User: The target is a putative NAD(P)H nitroreductase from Paenibacillus. Its site mixes aromatic rings with charged side chains, so a binder must cover greasy surface without stranding charges away from water.

Target sequence: MSIASIIRERRSIHEFNDKPVDRSLVLQLLNDAVWAPNHGLREPWRFIYAEGEGKARIVNGLLTILDKTKLRDATPEQRQKFEEHLMHVPAYLHVVMPEDPRPNIWQEDLEAVSALIQNFQLLGWEHGLGMLWHTGDYIYNKQYREMVGVQPGEKLVGVIRVGYFDDAPKARPRTSAEQLFTVIDQ

Starting 65-residue minibinder: MKTYTVYADDYLIAVVDADPKEPFTLETLNADKPDITEDDLKGKSYVDIYEGNHIVKSLPVSEFQ

The predicted pose of the binder on its target:
């Protein structure tokens, strides 16, 4: 499978099957993903991986936060369906970066972390591992950040849901690069 | 009745049981128990309705009624 075909075929996966995710595979893929370009070789990333009982505890903590917001008026049945959807996710990878007070460094670091996350998603796809890069309001929530171990002065860039899947959605089209391309040759 | 997951710009906003023979609208998805709110849709561009990983309906928020 070529790099180009993986880039075009990768999809965000919202529902995962029951096949367990091997932590050693996740680490292997991360060890390749960290070869993303990063200015100053700052390597402005660290990872917090939740699986098994720890994942269940983190999902329960998230539900407590949601009980005050999205699920405030939910019936017990609505809450249960939401809970089951989140609990069925095999693993959650939290990607964290330092927040440099200098805007140019902060931006360069976010660009590097984003490149790493895309590397990780493409590598996962090559191994049949689906992912959803999620950035809901909870990544800014003080209670959630403390529960997962995000420190003051750090940004939770995203939470990557990781698992195997049975089917993937069809591709959505992209605007051709020609329509977005301007040449300055004079 | 089948189970569907509803996303607004990839943000999960509801997990509902609905009749696949009925249109996928805000009215029908909220008919049994109100679930999807204005706050869920605020600032979002598209609504995607999934059966498993398959999108059965995708439309702009402005058209989701």
């Amino acid at each position: 499978m070529s790099i180009a075909s993986i880039i075009r075929e990768r999809r965000s996966i919202h529902e995962f099957n029951d096949k367990p995710v091997d932590r050693s595979l996740v680490l292997q893929l991360l060890n390749d993903a960290v070869w993303a370009p990063n200015h100053g070789l700052r390597e402005p990333w660290r990872f917090i991986y939740a699986e098994g009982e720890g994942k269940a505890r983190i999902v329960n903590g998230l539900l407590t936060i949601l009980d005050k917001t999205k699920l405030r008026d939910a019936t017990p049945e609505q809450r249960q369906k939401f809970e089951e959807h989140l609990m069925h996710v095999p693993a959650y990878l939290h990607v964290v970066m330092p927040e440099d007070p200098r805007p140019n460094i902060w931006q360069e670091d976010l660009e590097a972390v984003s490149a790493l996350i895309q590397n990780f998603q493409l590598l996962g796809w090559e191994h049949g591992l689906g992912m959803l890069w999620h950035t809901g309001d909870y990544i800014y929530n003080k209670q959630y950040r403390e529960m997962v171990g995000v420190q003051p002065g750090e940004k939770l860039v995203g939470v990557i849901r990781v698992g195997y899947f049975d089917d993937a959605p069809k591709a959505r089209p992209r605007t051709s690069a020609e329509q977005l391309f301007t040449v300055i040759d004079q | 009745m089948k189970t569907y997951t509803v996303y607004a710009d990839d943000y999960l906003i509801a997990v509902v049981d609905a009749d696949p023979k009925e249109p996928f609208t805000l009215e029908t998805l909220n008919a049994d128990k109100p679930d999807i709110t204005e706050d869920d849709l605020k600032g979002k561009s598209y609504v995607d309705i999934y059966e498993g990983n398959h999108i059965v309906k995708s439309l702009p928020v402005s058209e989701f009624q």

How are swaps in the binder judged?

Expert: Each trial is compared with the running best, initially this starting design. All structures and binding outcomes are computer predictions, not measurements.

User: Assess whether leucine 12 to lysine, with aspartate 48 to glutamate, damages binding.

Expert: It does; predicted binding suffers greatly. Leu12, on the second strand, rests against target Phe82 and His85, while Asp48 forms a salt bridge with target Arg172. The variant cannot be placed reliably. Burying a charge may be costly, but neither swap is isolated.

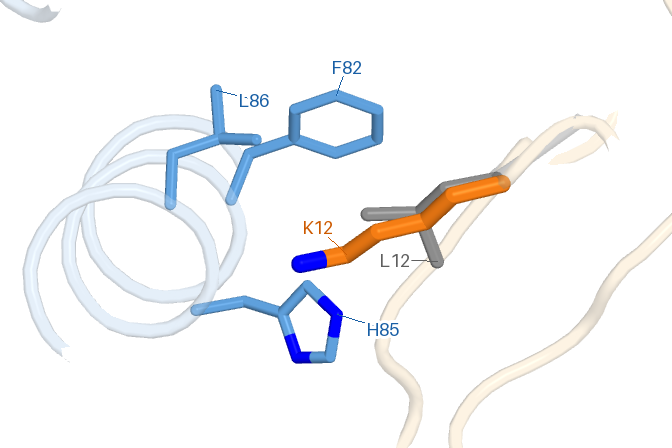
Leucine 12 to lysine, overlaid on the earlier pose, with the old side chain gray, the new orange, and target Phe82, His85 and Leu86 blue. Here and below, any dashes link polar atoms that lie close in one sampled model; the text counts only contacts that most of the models share.

User: Say whether leucine 12 to valine hurts or helps.

Expert: It hurts predicted binding, leaving the pose uncertain. Valine is hydrophobic but probably too short to reach the target's rings.

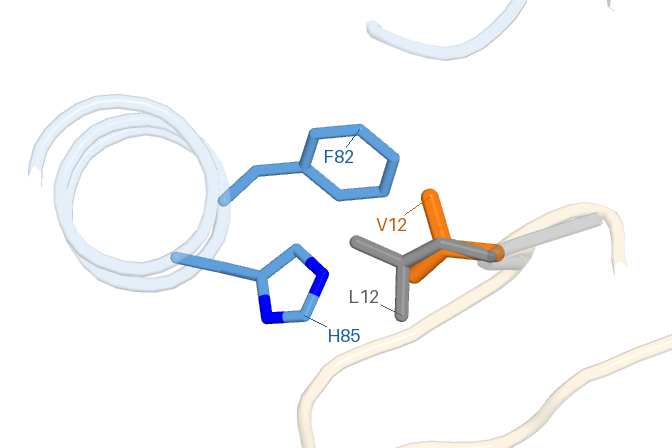
Leucine 12 to valine, beside target Phe82 and His85.

User: How does leucine 12 to phenylalanine, with aspartate 40 to arginine, alter the interaction?

Expert: The modelled interaction is greatly diminished, with no dependable pose. Phenylalanine may crowd leucine's space, and arginine may repel target Lys70, Asp40's salt-bridge partner.

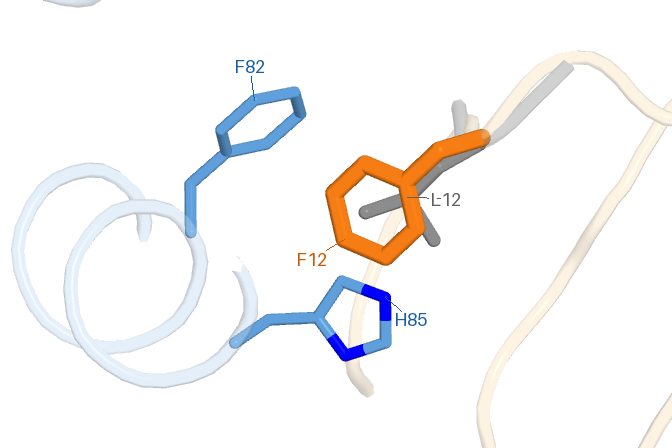
Leucine 12 to phenylalanine, beside target Phe82 and His85.

User: Does asparagine 53 to tryptophan damage binding?

Expert: It does; predicted binding suffers. From a loop, Asn53 hydrogen-bonds to the backbone of target His14, Glu15 and Asp167. The variant's placement is unclear, but a bulky ring probably cannot reproduce that small amide's bonds.

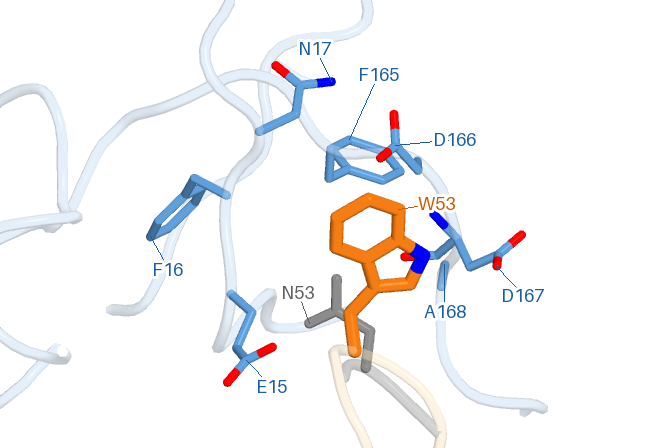
Asparagine 53 to tryptophan, overlaid on the earlier pose near target Glu15, Phe165 and Asp167.

User: Does tyrosine 7 to proline, with lysine 33 to threonine, hurt or help?

Expert: It hurts predicted binding badly, and no convincing pose emerges. Tyr7 hydrogen-bonds to target His14 and His85; Lys33 pairs with target Glu77. Proline may distort the first strand and threonine lacks the charge, so either could contribute.

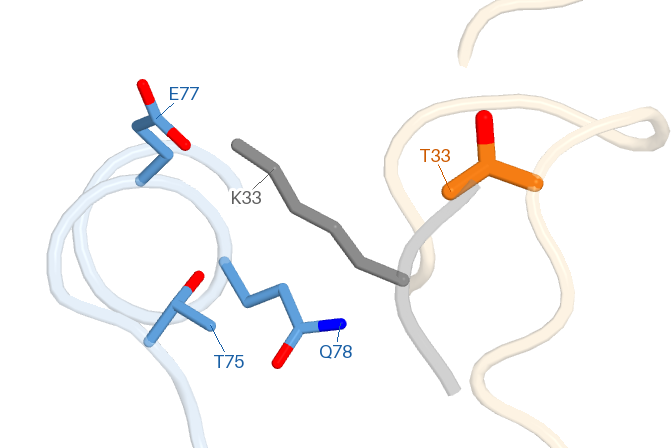
Lysine 33 to threonine, overlaid on the earlier pose near target Thr75, Glu77 and Gln78.

User: State how tyrosine 7 to leucine, with lysine 33 to arginine, alters the interaction.

Expert: The computed interaction is greatly diminished, its geometry unresolved. Arginine keeps the charge, so suspicion falls on losing tyrosine's ring and hydroxyl, though that swap is not isolated.

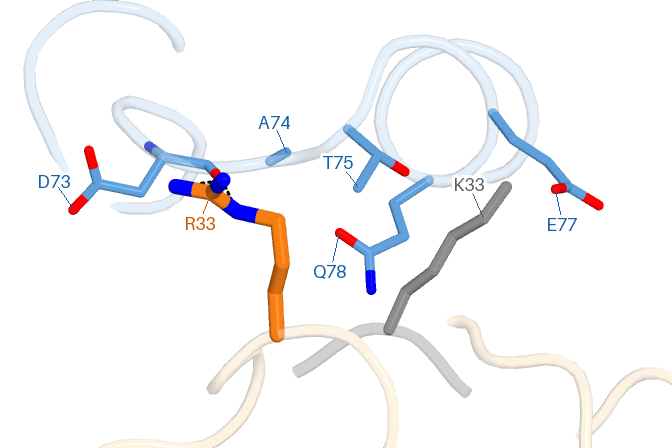
Lysine 33 to arginine, near target Thr75, Glu77 and Gln78.

User: Assess whether tyrosine 50 to leucine damages binding.

Expert: It doesn't; predicted binding is stable. This third-strand position loses its hydrogen bond to target His14 but still leans against it, suggesting the bond is dispensable. The starting design remains the running best.

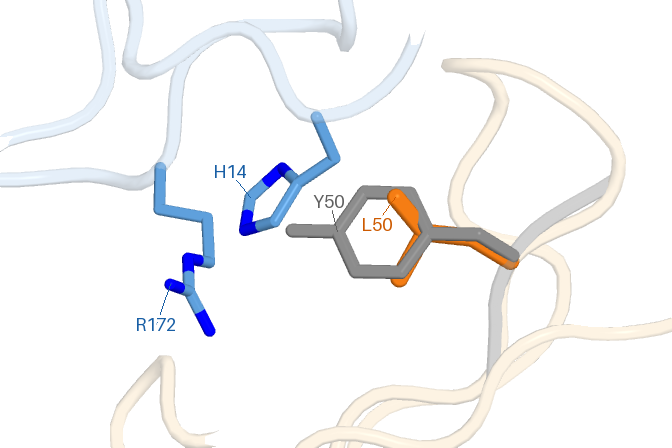
Tyrosine 50 to leucine, near target His14 and Arg172.

User: Say whether valine 15 to isoleucine hurts or helps.

Expert: It helps predicted binding and becomes the running best. On the second strand, valine touches target Lys81 and His85. Isoleucine, one carbon larger, also reaches target Phe82, plausibly burying more hydrophobic surface.

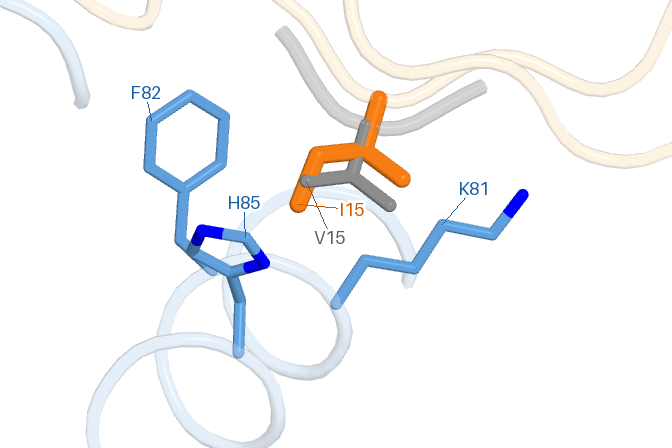
Valine 15 to isoleucine, beside target Lys81, Phe82 and His85.

User: How does isoleucine 15 to valine, with histidine 54 to lysine, alter the interaction?

Expert: The modelled interaction is diminished. His54, on the fourth strand, hydrogen-bonds to target Asp167, whereas lysine finds no lasting partner. Valine here touches the same residues as isoleucine, including target Phe82, so reaching that ring cannot alone explain isoleucine's advantage. Either swap may contribute.

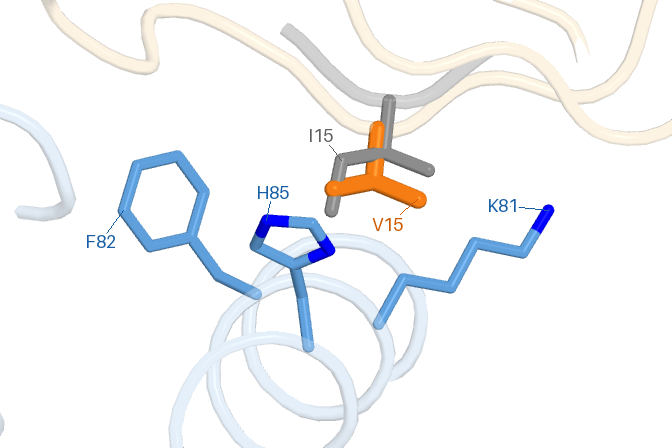
Isoleucine 15 to valine, beside target Lys81, Phe82 and His85.

User: Does isoleucine 55 to tryptophan damage binding?

Expert: It does; predicted binding suffers. Ile55 sits against target Pro169, whereas tryptophan only grazes that proline and target Arg172. The larger ring apparently fits less snugly.

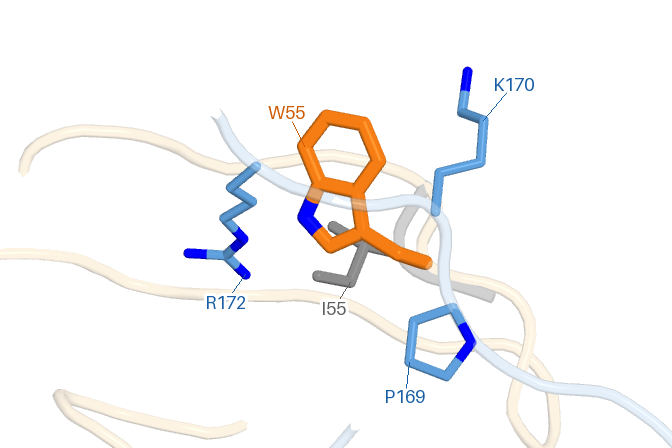
Isoleucine 55 to tryptophan, near target Pro169, Lys170 and Arg172.

User: Does isoleucine 15 to glutamine, with aspartate 17 to glutamate, hurt or help?

Expert: It hurts predicted binding severely, leaving no trustworthy pose. Glutamine brings polarity into a hydrophobic contact. Asp17 pairs with target Lys81 but lies near the like-charged target Glu77, a balance that a longer side chain might upset.

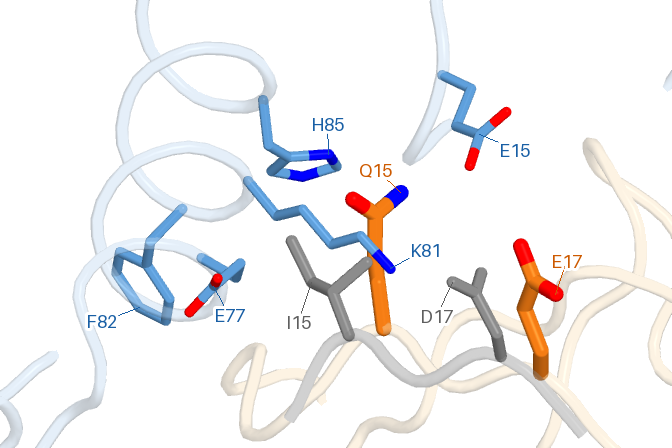
Isoleucine 15 to glutamine and aspartate 17 to glutamate, near target Glu77, Lys81, Phe82 and His85.

User: State how tyrosine 46 to phenylalanine alters the interaction.

Expert: It leaves the predicted interaction essentially unaltered and is not kept. Neither ring engages the target consistently from this third-strand position, so the hydroxyl probably matters little.

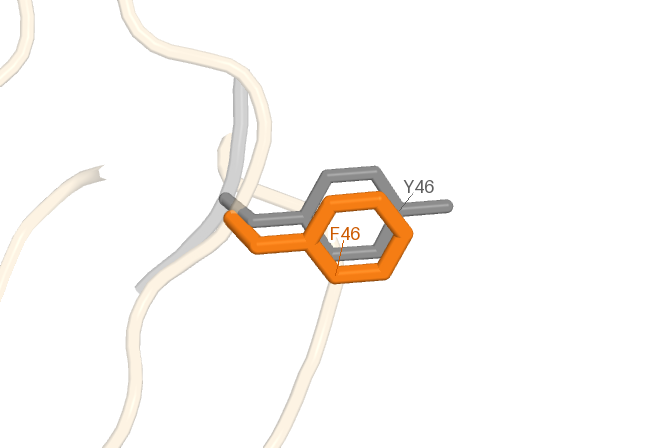
Tyrosine 46 to phenylalanine, with no target residue close enough to draw.

User: Assess whether aspartate 35 to glutamate damages binding.

Expert: It doesn't; predicted binding holds steady, and the running best stands. In its loop, Asp35 makes a salt bridge and a backbone hydrogen bond with target Lys70, and also bonds to target Gln78. Glutamate retains only the Gln78 contacts, suggesting the salt bridge adds little.

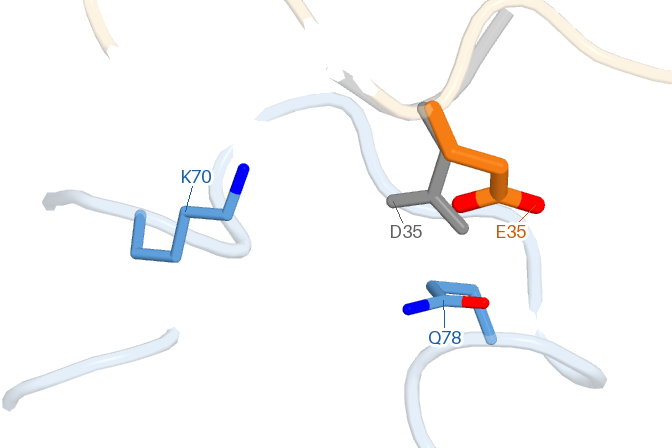
Aspartate 35 to glutamate, beside target Lys70 and Gln78.

User: Say whether isoleucine 15 to glutamine alone hurts or helps.

Expert: It hurts predicted binding greatly, even with Asp17 intact. The pose is uncertain, but an amide probably substitutes poorly for hydrocarbon against target Phe82 and His85.

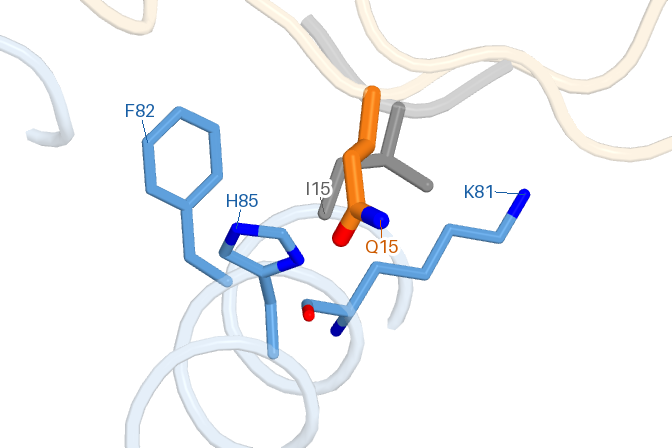
Isoleucine 15 to glutamine, beside target Lys81, Phe82 and His85.

User: How does isoleucine 15 to aspartate alter the interaction?

Expert: The computed interaction is sharply diminished, with no settled placement. Although target Lys81 offers an opposite charge, lost packing and the cost of stripping water from a carboxylate likely outweigh it.

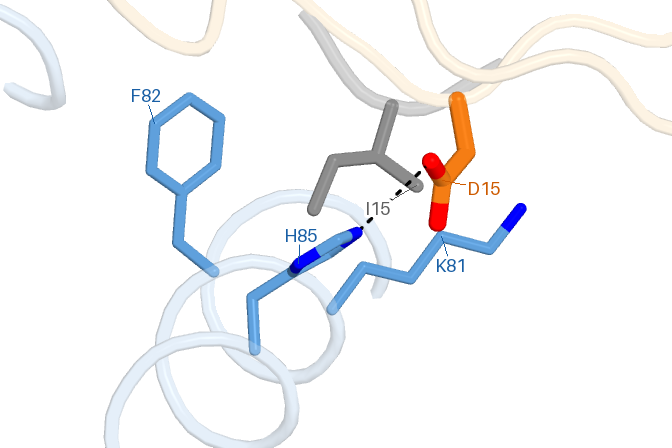
Isoleucine 15 to aspartate, beside target Lys81, Phe82 and His85.

User: Does aspartate 35 to leucine, with histidine 54 to lysine, damage binding?

Expert: It doesn't; predicted binding improves greatly, and both swaps enter the running best. Leu35 gives up the salt bridge to target Lys70, keeps the backbone bond, and nestles against target Ala74, Gln78 and Phe82. Lys54 again loses histidine's hold on target Asp167. Leucine's hydrophobic packing is the likelier cause, though the swaps come together.

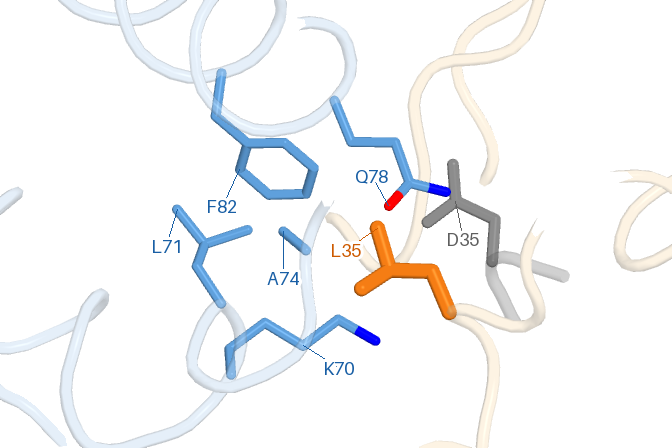
Aspartate 35 to leucine, among target Lys70, Ala74, Gln78 and Phe82.

User: Does leucine 35 to histidine hurt or help?

Expert: It hurts predicted binding badly. Histidine keeps the backbone bond to target Lys70 and touches target Gln78, but loses target Ala74 and Phe82. This supports the inference that nonpolar packing matters here.

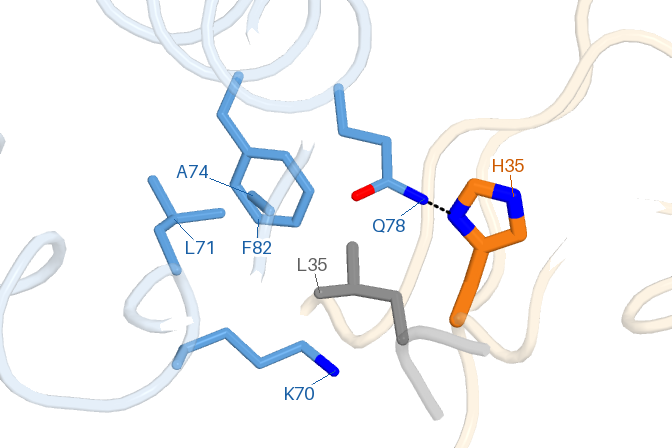
Leucine 35 to histidine, among target Lys70, Ala74, Gln78 and Phe82.

User: Which design ranks highest, and what does this target want?

Expert: The overall best carries valine 15 to isoleucine, aspartate 35 to leucine and histidine 54 to lysine. It is predicted to bind far better than the start, with a confidently modelled interface.

Its sequence: MKTYTVYADDYLIAIVDADPKEPFTLETLNADKPLITEDDLKGKSYVDIYEGNKIVKSLPVSEFQ

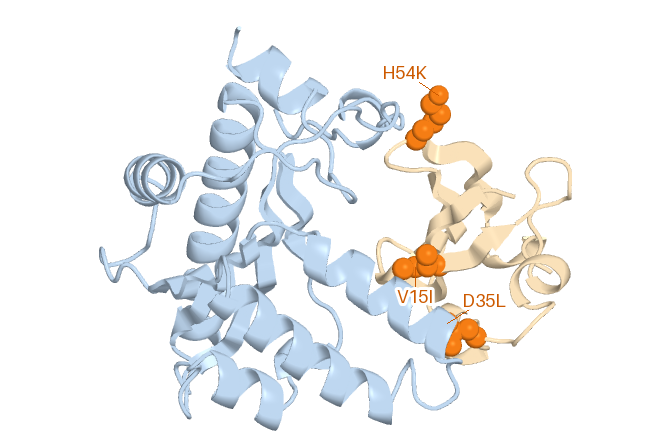
The whole final complex, with the target pale blue, the binder pale orange, and side chains that differ from the start as orange spheres.

The predictions favor medium-sized aliphatic side chains around target Phe82: leucine at binder position 12, isoleucine at 15 and leucine at 35. They also favor keeping the binder's Asn53 against the target backbone, Ile55 against target Pro169 and, less certainly, Tyr7 between target His14 and His85. Binder aspartates 17, 40 and 48 pair with target Lys81, Lys70 and Arg172, though none is tested alone. Binder position 46 tolerates phenylalanine, and 50 tolerates leucine.

In the binder, the predictions argue against shortening position 12, placing polar or charged groups at 15, histidine at 35, and tryptophan at 53 or 55.